# Shaping a nanobody against an AlpA family regulator

One arginine stands out at this site: it sits on a helix among largely hydrophobic neighbours, offering both a positive charge and a long aliphatic stem. It belongs to the target, an AlpA family transcriptional regulator from Rhodobacterales, and the binder is a 124-residue nanobody. Every structure and every effect on binding described here is computed, not measured.

Target sequence: MARQKEKLAVTEREAAAMLSLPCGEFARLVSTGALPRPVTIGRKHKRWTVEALRAVLTGALIEEDEFEP

Starting nanobody: QVQLVESGGGLVQPGGSLRLSCAASGFTLPIAVFAWFRQAPGKEREGVSWLIIGIRLKTYVDSVKDRFTISRHNANNTVYLQMNMLKPEDTAIYYCAALVVTDTPEEFTIQEYWGQGTQVTVSS

Predicted structure:
Amino acid sequence: MARQKEKLAVTEREAAAMLSLPCGEFARLVSTGALPRPVTIGRKHKRWTVEALRAVLTGALIEEDEFEP
Amino acid sequence: QVQLVESGGGLVQPGGSLRLSCAASGFTLPIAVFAWFRQAPGKEREGVSWLIIGIRLKTYVDSVKDRFTISRHNANNTVYLQMNMLKPEDTAIYYCAALVVTDTPEEFTIQEYWGQGTQVTVSS
């Protein structure tokens, strides 16, 4: 089994593949707000953070813990 | 021994309905996505429907919208595809797939598993 290198952010194509979705369906779900929006790197390079896609896959909408030192 | 087993396929007349089941067993990690794919004779396998469990999202390829419904029962690892208003072009082998996530501080990986398929034939 080939190991995957962890990236901080991925292209639209890579993000769709991570969810087993066709690119068109991924893009549609982003446009409706069902999936996370991209960040823009530089002037116009759209990327999705692996962290955002991980949250989709794991369902971890993390509650903030209150922490006192 | 991870296993996905499809059932519920068969022969049906145009306009009819079928309900496919996909039973998942042996998984020790949570399943993040269930999906149905199909492959018609002479064609490439195509995605049909997806259930993204963590965000409770169901989605479908355009050709089956409003006719097919993906669902999952609470408390079991069984996913269904309700197929209504079936057309001859829906004839295919239908496959269940599951994406399983390893999510630890050291590793984030996605593994894909497939069932063996169940035949759906829509014919007069």

Residues are numbered sequentially along each chain, not by an antibody scheme. The arginine is target Arg54, which forms a salt bridge with Asp103 in the binder's CDR3. Both chains have a Leu57, so watch which is meant. Each candidate is made from the running best and compared with it, beginning with the starting nanobody.

## Candidate 1

After I52F, does the binder bind the target more or less avidly?

Prediction: Apparently neither; binding looks unchanged. Binder Ile52, in CDR2, only grazes target Leu19, Leu21 and Val56, whereas the larger phenylalanine rests against them all. The ring suits this hydrophobic patch, yet the closer fit brings no evident gain, and the change is set aside.

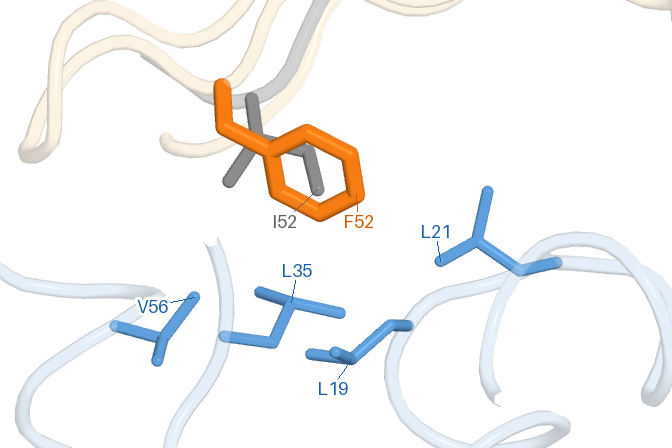
I52F near target Leu19, Leu21, Leu35 and Val56, with the old side chain gray, the new one orange and target residues blue. Only one of the repeated predictions is pictured each time, with dashes for its possible hydrogen bonds; the discussion ignores those that don't recur across predictions.

## Candidate 2

Hypothetically, would I52F with T109I make this binder worse at binding or better?

Prediction: Neither better nor worse. Binder Phe52 lies against target Leu19 and Leu21. In CDR3, Ile109 brushes target Met1 where threonine had no steady contact, while binder Phe108 loses target Met18. These small gains and losses may cancel. The running best stays.

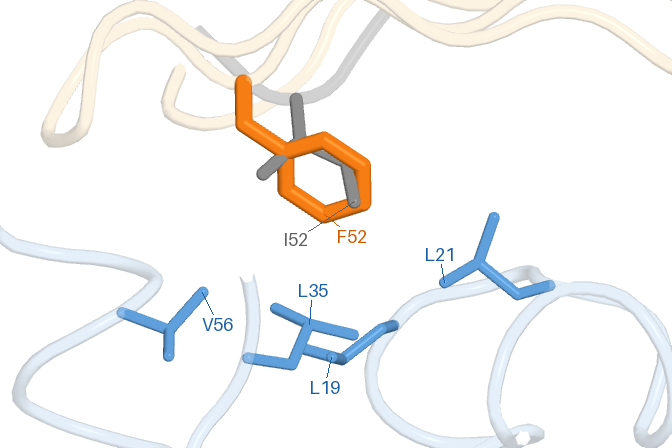
I52F with target Leu19, Leu21, Leu35 and Val56.

## Candidate 3

Can I order G54A with E107F without worrying about losing binding?

Prediction: Yes, binding should hold steady. Binder Gly54, in CDR2, skims target Val56 and Gly59; alanine adds a methyl that meets target Thr58. In CDR3, Phe107 reaches target Lys5, where glutamate had no lasting partner. Binder Ile52, Val101 and Phe108 also gain contacts, but the extra touching yields no advantage, and neither change is kept.

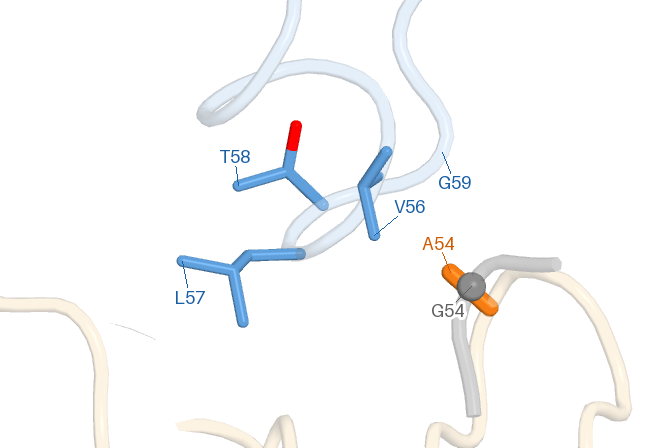
G54A beside target Val56, Leu57, Thr58 and Gly59.

## Candidate 4

Is the G54T plus F108D variant worth pursuing for binding?

Prediction: No, it binds far worse, and the complex cannot be modelled reliably. Binder Phe108 normally covers target Met18, Val50 and Arg54. Aspartate would trade that ring for a charge beside hydrophobic side chains, while threonine might crowd the spot Gly54 occupies. Either could be responsible, and both are dropped.

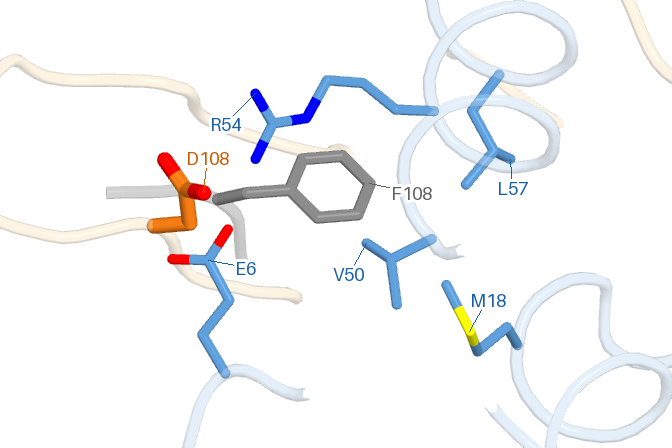
F108D, laid onto the earlier design's pose, with target Met18, Val50, Arg54 and Leu57.

## Candidate 5

For binding to the target, is L99H with D103S an upgrade or a downgrade?

Prediction: A steep downgrade, with no dependable pose. In CDR3, binder Leu99 sits against target Leu19 and Ser20, and Asp103 touches target Thr58 while pairing with Arg54. Histidine makes the first position more polar, and serine cannot form the salt bridge. Their effects cannot be separated, and the starting design stands.

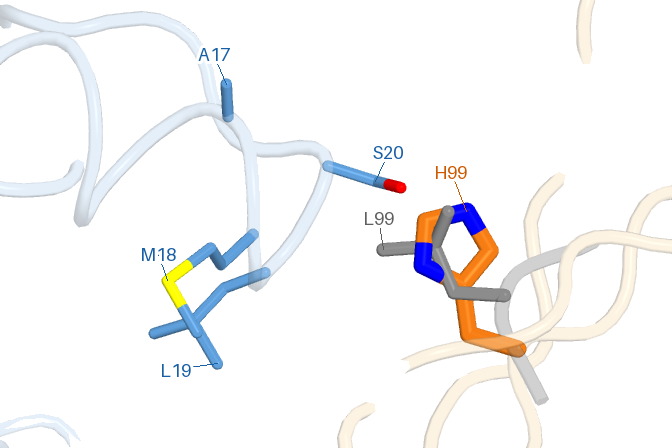
L99H near target Ala17, Met18, Leu19 and Ser20.

## Candidate 6

How would you rate E112M as a modification to binding?

Prediction: Beneficial, most likely. Binder Glu112, in CDR3, scarcely reaches target Ser20, but methionine settles against it. The pose shifts: binder Leu99 leaves Ser20, and Trp50 adds a hydrogen bond to that serine beyond its existing one to the backbone. A flexible, uncharged side chain is plausibly easier to tuck against this loop than a carboxylate. The E112M design becomes the running best.

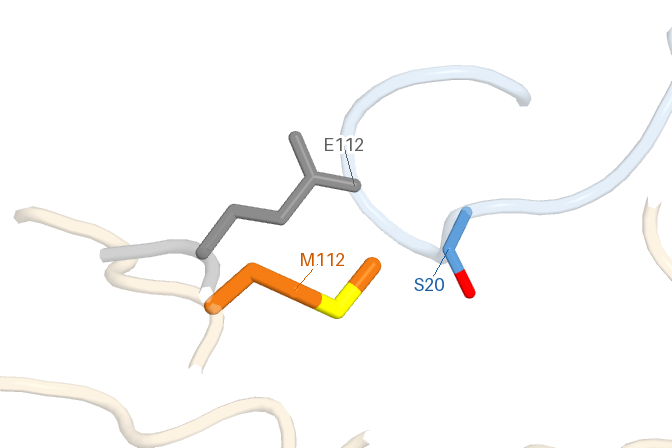
E112M beside target Ser20.

## Candidate 7

After R56I and F108Q, does the binder bind more or less avidly?

Prediction: Much less avidly, it seems, and no trustworthy pose emerges. Binder Arg56, in CDR2, leans on target Leu61, which the shorter isoleucine may not reach. Glutamine replaces the ring over target Met18, Val50 and Arg54. As in candidate 4, a polar residue at binder position 108 accompanies a large loss, though again with a second change. Neither is kept.

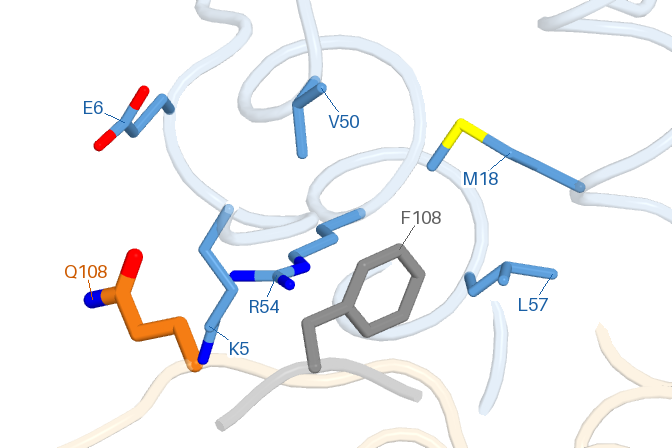
F108Q with target Met18, Val50, Arg54 and Leu57.

## Candidate 8

Hypothetically, would A32G weaken binding or strengthen it?

Prediction: Neither. The methyl of binder Ala32, in CDR1, rests on target Leu57, and glycine keeps only a faint touch. That small hydrophobic contact appears dispensable by itself. With nothing gained, the running best retains alanine.

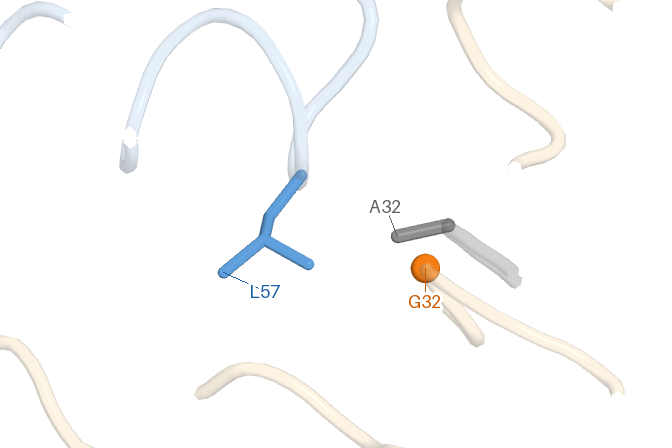
A32G next to target Leu57.

## Candidate 9

Can I order A32D with D103E without worrying about losing binding?

Prediction: No, binding likely drops sharply, and the binder finds no convincing placement. Aspartate at binder position 32 would press a charge against target Leu57. Glutamate at 103 keeps the negative charge but extends it, perhaps spoiling the geometry with target Arg54 and Thr58. Neither explanation is tested alone, and the pair is discarded.

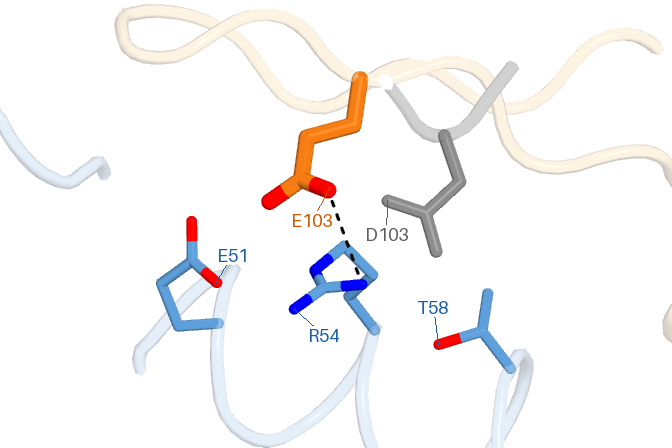
D103E near target Glu51, Arg54 and Thr58.

## Candidate 10

Is the W50Q plus L57F variant worth pursuing for binding?

Prediction: No, it binds far worse, and its pose is uncertain. Both changes fall in CDR2. Binder Trp50 hydrogen-bonds to target Ser20 and spreads over Ser20, Leu21 and Pro22; glutamine can form hydrogen bonds but lacks that broad face. Binder Leu57 fits against target Leu29 and Ala34, where phenylalanine may be too bulky. The running best stays.

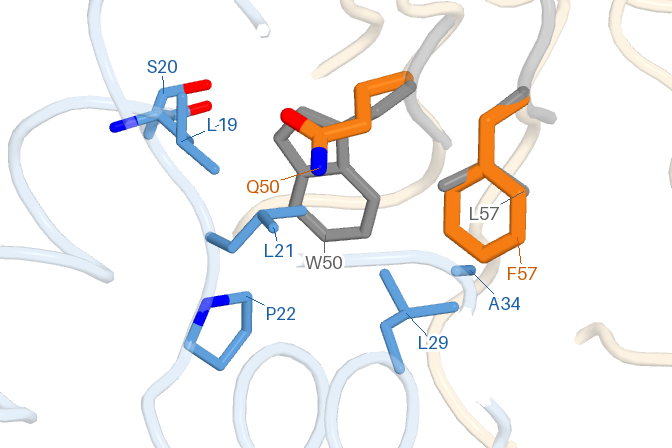
W50Q and L57F, laid onto the earlier design's pose, with target Ser20, Leu21, Pro22, Leu29 and Ala34.

## Candidate 11

For binding, is T59Y with L99N an upgrade or a downgrade?

Prediction: A severe downgrade, without a reliable model of the complex. Binder Thr59, in CDR2, hydrogen-bonds to target Glu25 and Arg28 and touches Leu29. Tyrosine would carry its hydroxyl much farther out. Asparagine, meanwhile, puts a polar amide where binder Leu99 meets target Leu19. Either mismatch might explain the loss, and neither change is adopted.

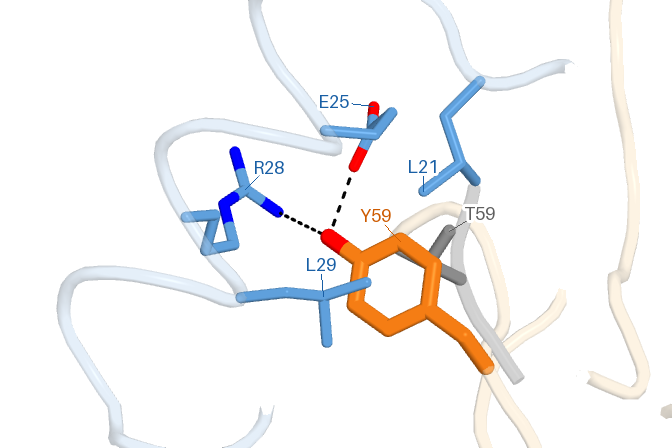
T59Y among target Leu21, Glu25, Arg28 and Leu29.

## Candidate 12

How would you rate V33A as a modification to binding?

Prediction: Harmful, most likely. Binder Val33, in CDR1, lightly touches target Leu19, Ser20 and Leu57, and alanine holds none of them steadily. Binder Ile52 gains target Val56, but Trp50 loses its close fit and added hydrogen bond with target Ser20, and binder Leu57 leaves target Ala34. Valine may therefore support its neighbours more than its own contacts suggest. It stays.

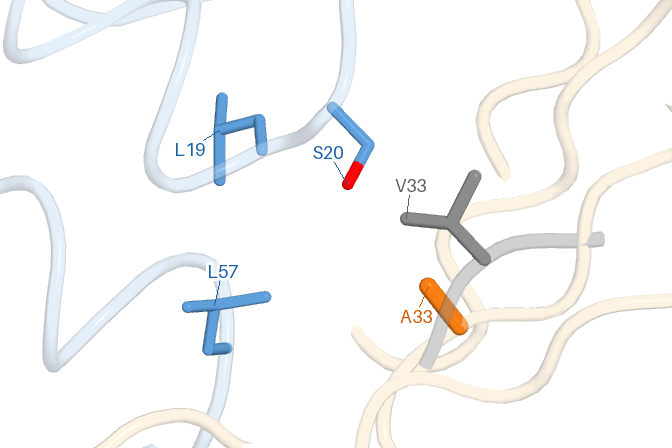
V33A with target Leu19, Ser20 and Leu57.

## Candidate 13

After I55T, does the binder bind more or less avidly?

Prediction: Less avidly, it seems. Binder position 55, in CDR2, touches target Val56 as either isoleucine or threonine, and binder Leu57 even gains target Leu35, so the contacts alone do not explain the decline. Possibly the smaller, more polar threonine covers this hydrophobic spot less well. Isoleucine is retained.

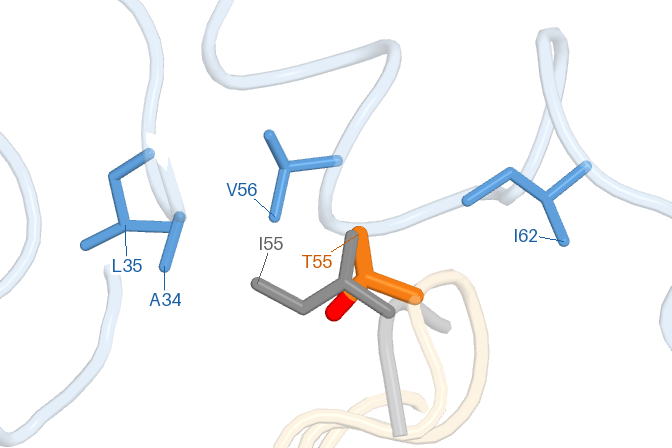
I55T near target Ala34, Leu35, Val56 and Ile62.

## Candidate 14

Hypothetically, would I52Q with L57V make binding worse or better?

Prediction: Far worse, with no credible pose. Glutamine brings an amide to where binder Ile52 grazes target Leu21 and Val56. Valine shortens binder Leu57 and may fall short of target Leu29 and Ala34. Both could weaken the hydrophobic face of CDR2, in unknown proportions. The running best is unchanged.

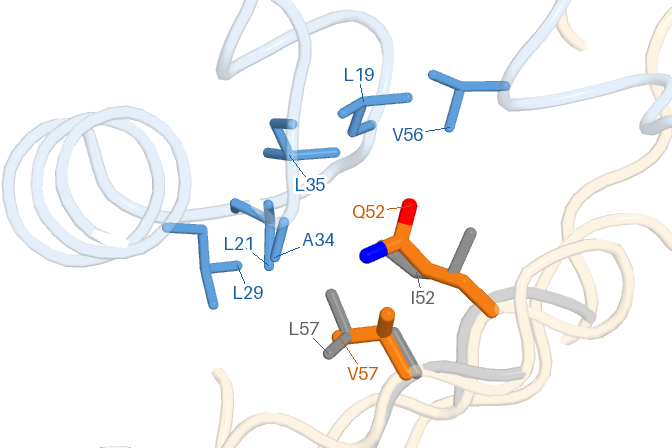
I52Q and L57V, laid onto the earlier design's pose, with target Leu19, Leu21, Leu29, Ala34 and Val56.

## Candidate 15

Can I order L57Q with D103N without worrying about losing binding?

Prediction: No, binding likely drops, and the pose becomes doubtful. Glutamine at binder position 57 offers a polar tip to target Leu29 and Ala34. Asparagine keeps roughly the shape of binder Asp103 but lacks the charge that pairs with target Arg54. Either may contribute, and both are left behind.

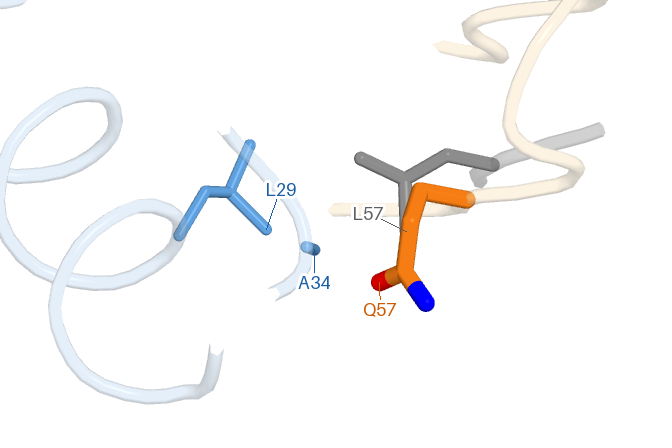
L57Q beside target Leu29 and Ala34.

## Candidate 16

Is the I55F variant worth pursuing for binding?

Prediction: No, it binds far worse, and this one change is enough to leave the pose unresolved. Phenylalanine is hydrophobic, like binder Ile55, but its rigid ring may not fit beside target Val56. Together with I55T, this suggests that the position needs both nonpolar character and the right size. Isoleucine stays.

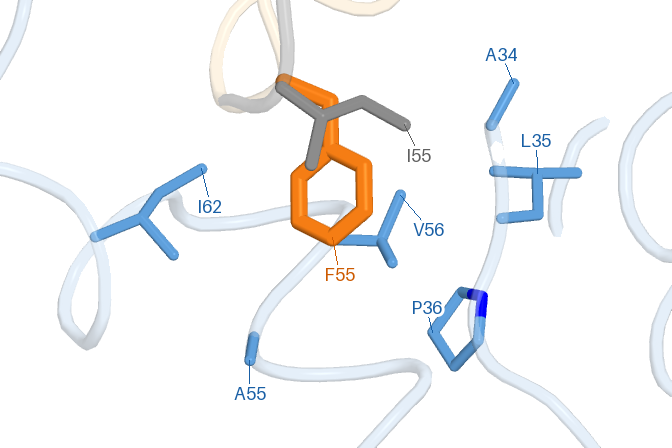
I55F with target Ala34, Leu35, Pro36 and Val56.

## Candidate 17

For binding, is A32G with D103N an upgrade or a downgrade?

Prediction: A large downgrade, with no pose to rely on. A32G alone loosens the contact with target Leu57 harmlessly in candidate 8, so suspicion falls on D103N and the loss of the salt bridge to target Arg54. The changes may also compound each other, since D103N accompanies a smaller decline in candidate 15. Neither is kept.

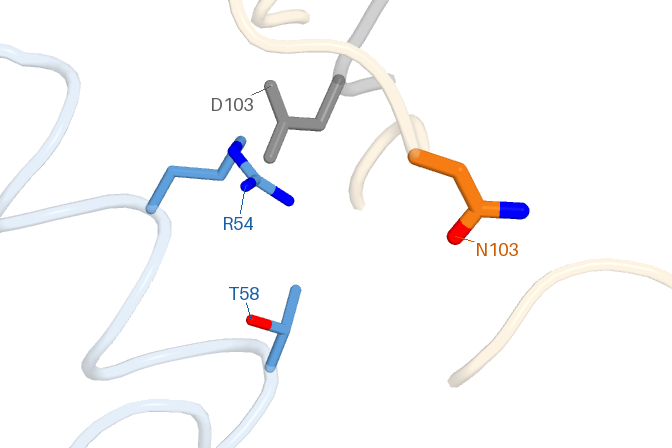
D103N next to target Arg54 and Thr58.

## Candidate 18

How would you rate I52F with T109I, made on the running best that carries E112M?

Prediction: Strongly beneficial, most likely. Binder Ile52 only skims target Leu21 and Val56, whereas Phe52 fits against both and against Leu19. Binder Ile109 lies against target Met1, where threonine had no steady partner. Binder Thr59 sits less snugly on target Glu25, and Phe108 loses target Met18.

The same pair makes no difference in candidate 2, which lacks only E112M. The shifted pose may let these hydrophobic side chains seat better, though their separate shares are unknown. Both are carried into the new running best.

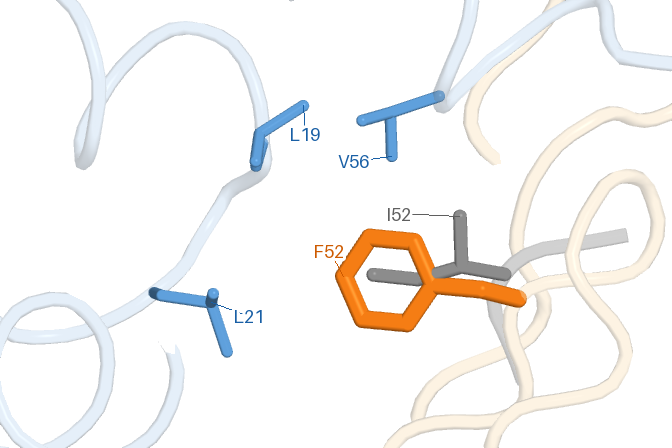
I52F with target Leu19, Leu21 and Val56.

## Candidate 19

After G54A and K58I, does the binder bind more or less avidly?

Prediction: More avidly, it seems. Binder Gly54 grazes target Val56, Leu57 and Gly59, while alanine sets its methyl against target Thr58. Binder position 58, also in CDR2, has no steady target contact as lysine or isoleucine, so any effect is probably indirect. Binder Leu57 gains target Leu35, and Ile109 loses target Met1. G54A brings no gain in the different setting of candidate 3, so it cannot take sole credit. Both changes join the running best.

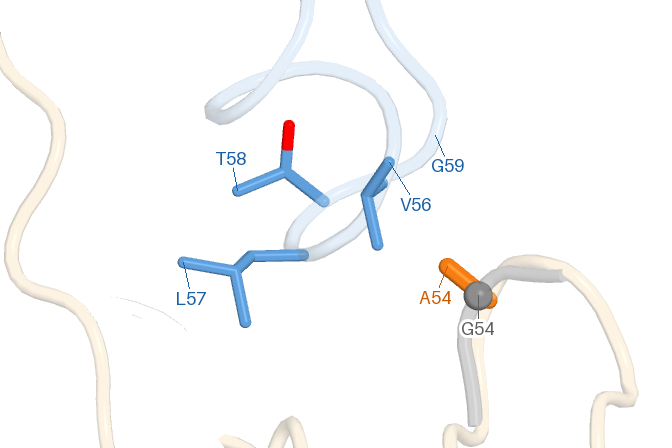
G54A beside target Val56, Leu57, Thr58 and Gly59.

## The resulting design

Candidate 19 is the best overall, carrying I52F, G54A, K58I, T109I and E112M. It is predicted to bind far better than the starting nanobody, with moderate confidence in the modelled interface.

Final sequence: QVQLVESGGGLVQPGGSLRLSCAASGFTLPIAVFAWFRQAPGKEREGVSWLFIAIRLITYVDSVKDRFTISRHNANNTVYLQMNMLKPEDTAIYYCAALVVTDTPEEFIIQMYWGQGTQVTVSS

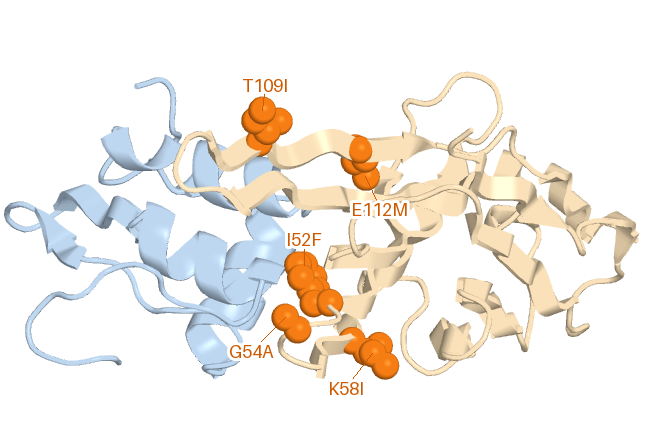
The whole final complex, with the target pale blue, the binder pale orange and side chains that differ from the start as orange spheres.

## What this target wants from a binder

The predictions favor a closely fitted hydrophobic face in CDR2. Binder Phe52 spans target Leu19, Leu21 and Val56, Ile55 meets target Val56, and binder Leu57 covers target Leu29, Ala34 and Leu35. A small alanine at binder position 54 fits against target Thr58. The benefit of Phe52 appears only alongside Ile109 and Met112, so a neutral change can merit another try once the pose moves.

Around target Ser20, the models favor binder Trp50 for its broad ring and hydrogen bonds, uncharged Met112 beside the serine, and Val33 as likely support. At target Arg54, they favor binder Asp103 for the salt bridge and Phe108 over the arginine and neighbouring Val50. Binder Leu99, Val101 and Ile110 add nonpolar cover for target Leu19, Leu57 and Met18, while the short, polar Thr59 hydrogen-bonds to target Glu25.

The clearest things to avoid, on these predictions, are shrinking binder Val33 and giving position 55 a polar or aromatic side chain. Paired changes also warn, less conclusively, against polar residues at binder positions 32, 52, 57, 99 and 108, resizing binder Leu57, and replacing Trp50, Thr59 or Asp103. Like charges remain close, binder Asp62 to target Glu25 and binder Lys65 to target Arg28, and whether relieving them would help is untested.